Side-chain changes in a minibinder against a winged helix transcriptional regulator

The target is a bacterial winged helix family transcriptional regulator, possibly a single domain of it.

Target sequence: MKKIGIVIREIFPGLEIHLKEQTVYKDGIQIPFSHYEFFTLYYVAKHPGWVFTKKQIYEAVWKQPAENCEAVVTNTISHIRKKLDQENPKDGYIKTVVNSGYKFEA

Starting binder sequence: DEEDEEERLERFLEEVQAALQKVKNASEFREVMVRFLERAADDKEFNYILSFELHTLLLPYVYRFGDKELYREFFRLFREFERKLNQ

All structures and binding effects described here are computed predictions rather than measurements.

After a change of Y to K at position 71, the binder is predicted to show a large loss in affinity relative to the starting design. Y71, in the binder's fourth helix, hydrogen-bonds to target E59 and rests against E59 and P65. The lysine forms a salt bridge with E59, but loses the ring's packing and brings a positive charge near target K55, which probably outweighs the new pairing. The starting sequence remains the working design.

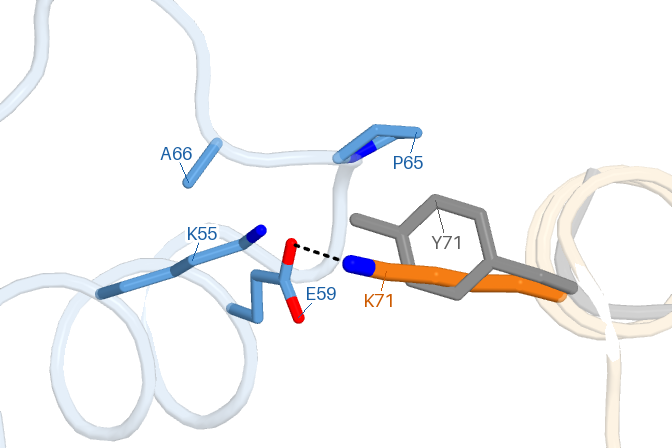
Y to K at position 71 near target K55, E59 and P65, with the old side chain gray, the new one orange and target residues blue. Dashes in these pictures mark polar contacts in a single prediction; the description keeps to bonds found in a majority of the models.

In the presence of F to I at position 75, predicted binding appears greatly diminished. F75, also in the fourth helix, lies against target E59, K63, Q64 and P65, whereas isoleucine reaches only P65. The smaller, branched side chain seems unable to cover this surface, and F75 stays.

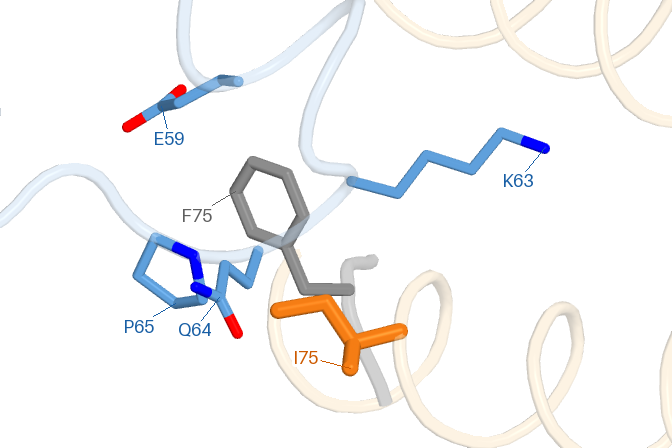
F to I at position 75, with target E59, K63, Q64 and P65.

With S to D at position 27, the binder likely ranks alongside the working design. Neither residue makes a lasting target contact from this site in the second helix, consistent with the added charge having little effect. The change is not kept.

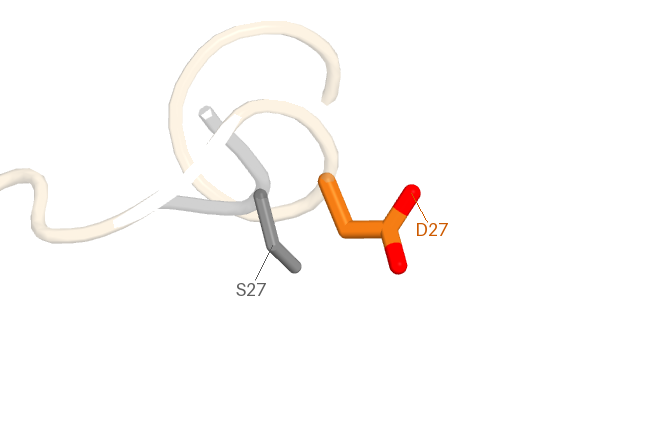
S to D at position 27, with no target residue close enough to draw.

If L to E at position 50 and Y to E at position 71 are introduced, the target is expected to find the binder a looser partner. L50, in the third helix, touches target I6, and Y71 engages target E59 and P65. Neither glutamate holds a contact, and binder E10 also loses target G5 and I6. Acidic side chains seem poorly matched to these partners, but the effects cannot be separated. Both changes are dropped.

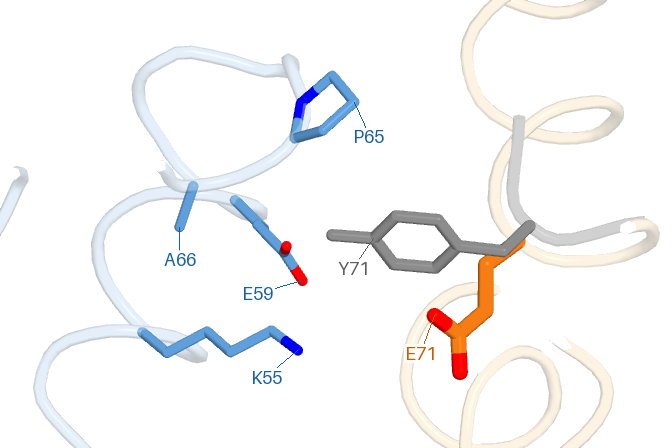
Y to E at position 71, with target K55, E59 and P65.

The mutant with L to F at position 50 and Y to V at position 71 should bind much less tightly than the working design. F50 preserves the contact with target I6, while the short valine reaches neither E59 nor P65. Losing the tyrosine is the likelier cause, although it is not isolated here, and neither change is retained.

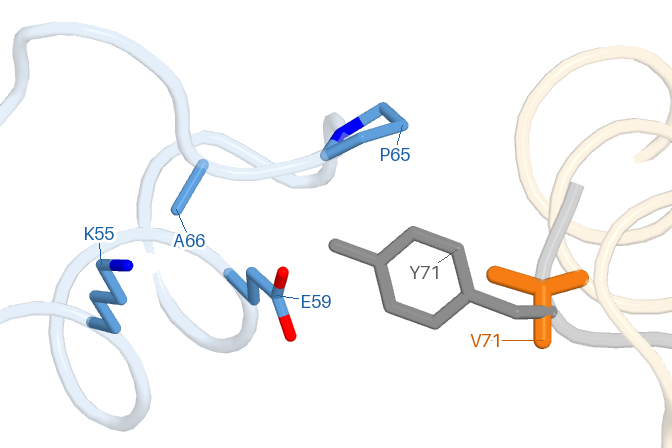
Y to V at position 71, with target K55, E59 and P65.

Relative to the working design, E to Y at position 6 with E to W at position 7 seems to leave predicted complex formation unaffected. In the first helix, Y6 trades a salt bridge with target K20 for nonpolar contact with target I6 and I8, perhaps an even exchange. Position 7 has no persistent partner before or after. The working design stands.

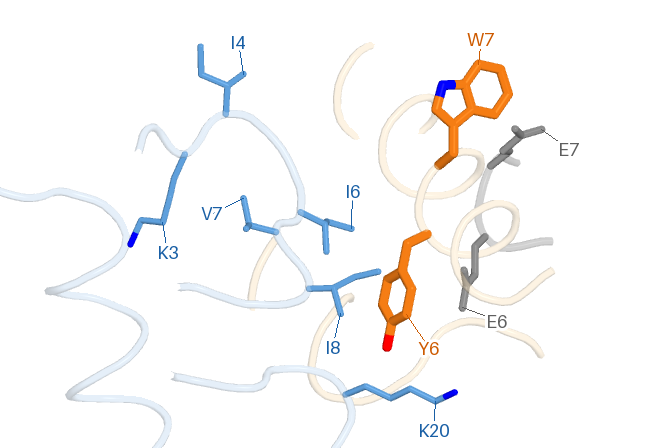
E to Y at position 6 and E to W at position 7, with target I6, I8 and K20.

After E to Q at position 3, the binder is predicted to match the working design in affinity. Neither side chain engages the target from this early position in the first helix. Binder E10 loses its contact with target G5 and its hydrogen bond to the I6 backbone at no evident cost. The change is set aside.

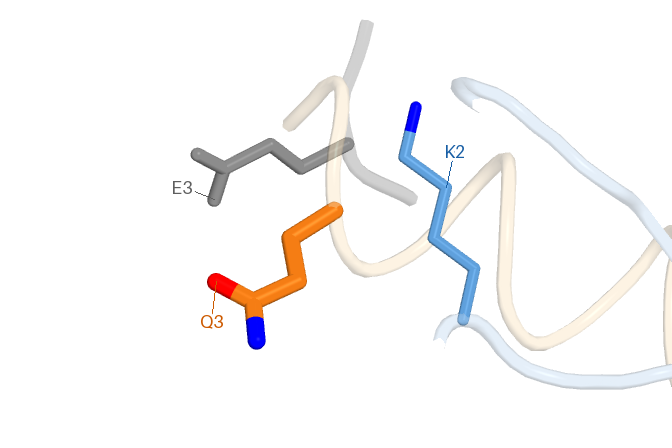
E to Q at position 3, with target K2.

In the presence of Y to N at position 48 and L to A at position 50, modelled binding appears enhanced. Y48, in the third helix, hydrogen-bonds to target H35 and leans against H35 and F39; the smaller asparagine bonds to target Q22 instead. A50 gives up the contact with target I6, while binder L13 gains one there and binder E6 reaches target I8. Smaller side chains may let the first helix settle against the target, but neither change can be credited alone. This mutant becomes the working design.

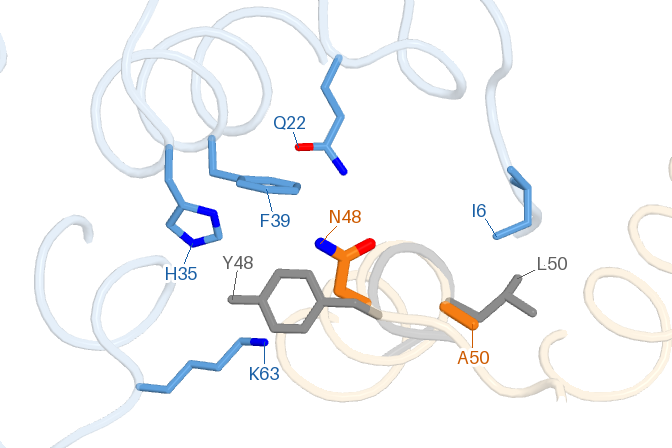
Y to N at position 48 and L to A at position 50, with target I6, Q22, H35 and F39.

With I to L at position 49 and Y to K at position 71, the binder likely ranks far below the working design. I49 sits against target L19, Q22 and F39, and leucine keeps L19 but swaps the others for I6. K71 again offers only a salt bridge to target E59. Given its earlier result, the lysine could account for the loss, leaving the effect of L49 unresolved. Both are discarded.

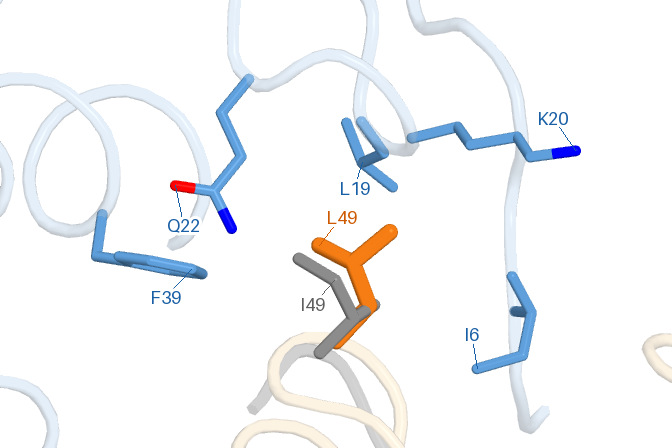
I to L at position 49, with target I6, L19, Q22 and F39.

If F to Y at position 75 is introduced, the target is expected to find the binder a far looser partner. The ring still meets target K63, Q64 and P65, and the hydroxyl bonds to E59. Elsewhere, binder I49 loses target Q22 and F39, and binder F52 loses target V61. Accommodating the hydroxyl may shift the binder, though the local contacts do not explain so large a loss. F75 is retained.

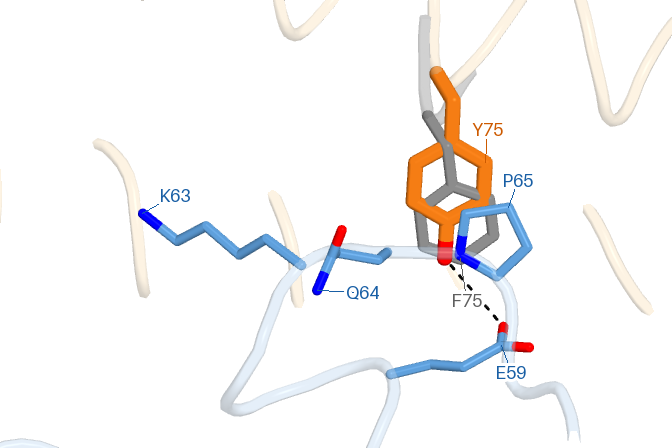
F to Y at position 75, with target E59, K63, Q64 and P65.

The mutant with E to D at position 6 and E to L at position 10 should bind about as well as the working design. D6 keeps the salt bridge with target K20 but no longer reaches I8, while L10 contacts target K3 and I6 in place of G5. These modest differences may offset each other, and neither change is carried forward.

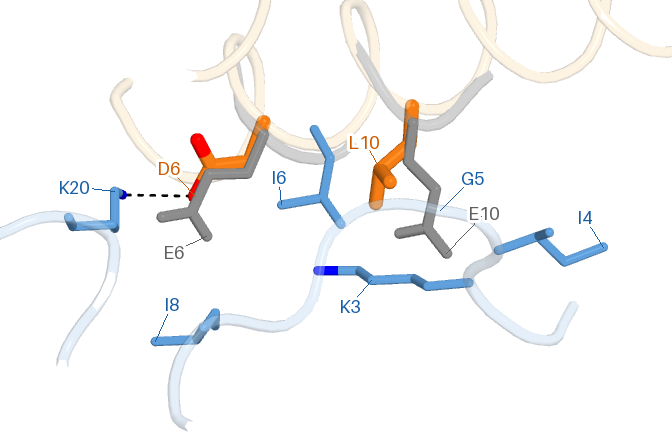
E to D at position 6 and E to L at position 10, with target K3, G5, I6, I8 and K20.

Relative to the working design, E to M at position 6 is predicted to favor complex formation. The glutamate touches target I8 and forms a salt bridge with K20; methionine lies against both, and its flexible, nonpolar chain plausibly suits I8 and the hydrocarbon part of the lysine. New hydrogen bonds link binder E2 to target K20, through backbone, and binder Y71 to target K55, although binder L13 and I49 lose some packing. Since tyrosine here, alongside W7, brings no predicted gain, nonpolar character alone may not suffice. M6 joins N48 and A50 in the working design.

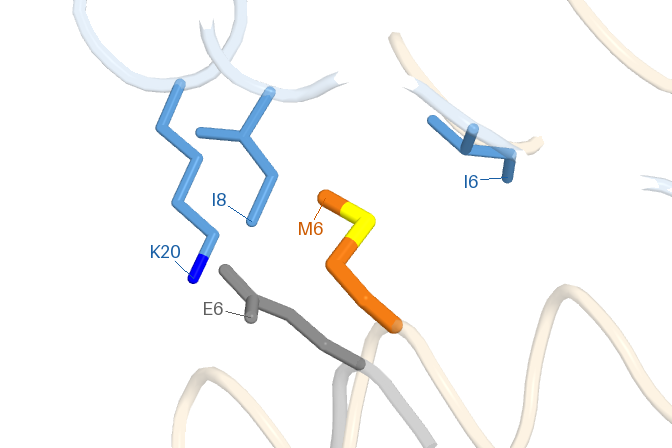
E to M at position 6, with target I6, I8 and K20.

After H to N at position 55 and V to L at position 62, the binder is predicted to lose affinity relative to the working design. H55, in the third helix, hydrogen-bonds to the backbone of target E59 and nestles against A60 and K63. Asparagine bonds to the backbone of E59 and A60 and still touches K63, but lacks the packing against A60. Position 62 stays clear of the target with either residue. The pair is not adopted.

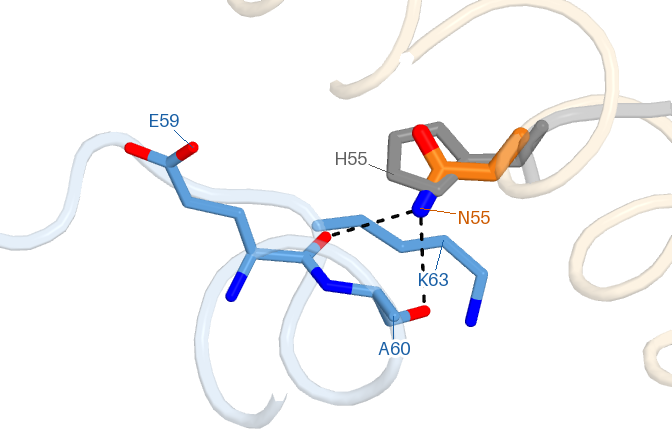
H to N at position 55 in the mutant that also carries L62, with target E59, A60 and K63.

In the presence of H to N at position 55 alone, predicted binding again appears diminished, so L62 is not needed for a loss. The asparagine makes the same contacts as before, while binder E2 loses target K20 and binder E10 loses its bond to the target I6 backbone. The added hydrogen bond at position 55 apparently cannot replace the fit of the histidine ring, and H55 stays.

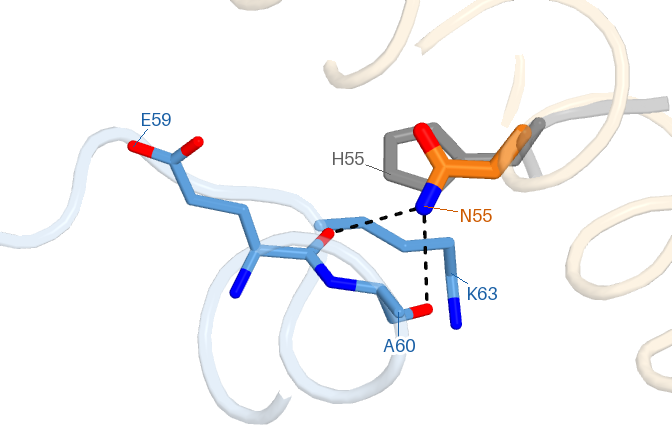
H to N at position 55 alone, with target E59, A60 and K63.

With F to Y at position 52, the binder likely ranks below the working design. F52, in the third helix, fits among target F39, Y42, Y43 and V61. Tyrosine keeps only F39 and Y42, and binder N48 loses its bond to target Q22. A hydroxyl with no bonding partner probably displaces the ring from this hydrophobic patch. The change is dropped.

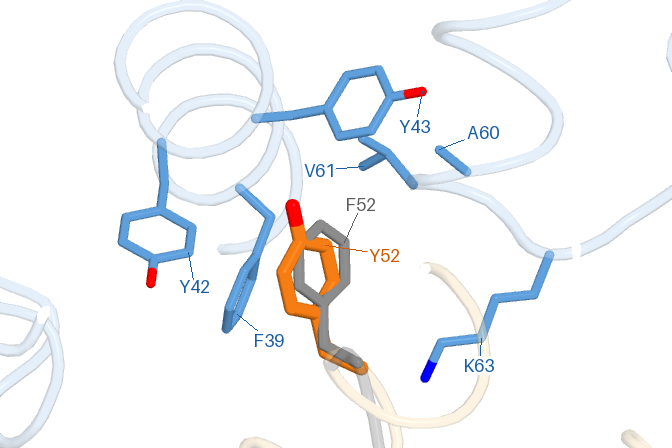
F to Y at position 52, with target F39, Y42, Y43 and V61.

If E to I at position 53 is introduced, the target is expected to find the binder a looser partner. The glutamate hydrogen-bonds to target Y42 and forms a salt bridge with K46. Isoleucine can do neither, and its contact with target I6 seems insufficient compensation. The first helix also loses hydrogen bonds to target I6 and K20. E53 is kept.

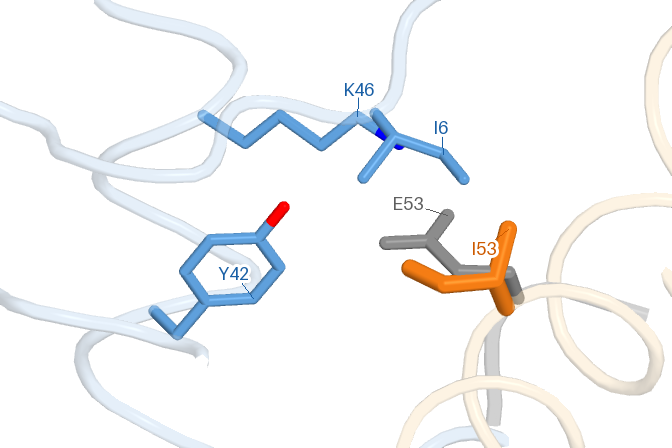
E to I at position 53, with target I6, Y42 and K46.

The mutant with F to L at position 75 should bind much less tightly than the working design. Like isoleucine, leucine reaches target P65 but not E59, K63 or Q64. Binder H55 and L59 also lose contact with target A60, and H55 its bond to the target E59 backbone, suggesting that the F75 ring helps seat the neighboring helix. The change is not kept.

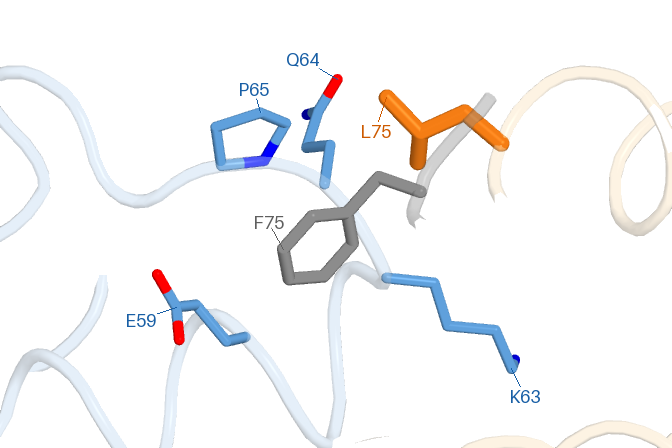
F to L at position 75, with target E59, K63, Q64 and P65.

The best design overall carries E to M at position 6, Y to N at position 48 and L to A at position 50. It is predicted to bind far better than the starting design, and its interface is modelled with confidence.

Final binder sequence: DEEDEMERLERFLEEVQAALQKVKNASEFREVMVRFLERAADDKEFNNIASFELHTLLLPYVYRFGDKELYREFFRLFREFERKLNQ

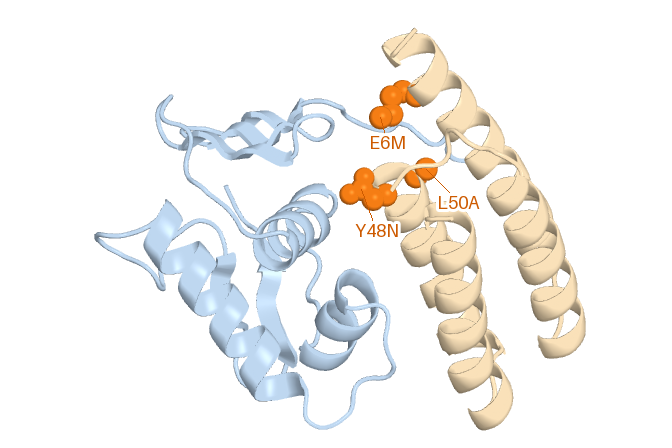
The whole final complex, with the target pale blue, the binder pale orange and side chains that differ from the start as orange spheres.

Against this target, the predictions most strongly favor aromatic side chains on the binder's fourth helix: F75 across target E59 and K63 to P65, and Y71 against P65 with hydrogen bonds to K55 and E59. On the third helix, they favor an unsubstituted phenyl ring at 52 among target F39, Y42, Y43 and V61, an acid at 53 for target Y42 and K46, and histidine at 55 beside target A60 and K63. The smaller N48 and A50 are favored as a pair, as is a flexible methionine at 6 against target I8 and K20. Binder positions 3, 7 and 27 appear tolerant of the changes tried. The predictions argue against charged or small residues at 71, aliphatic residues at 53 or 75, asparagine at 55, and an added ring hydroxyl at 52 or 75.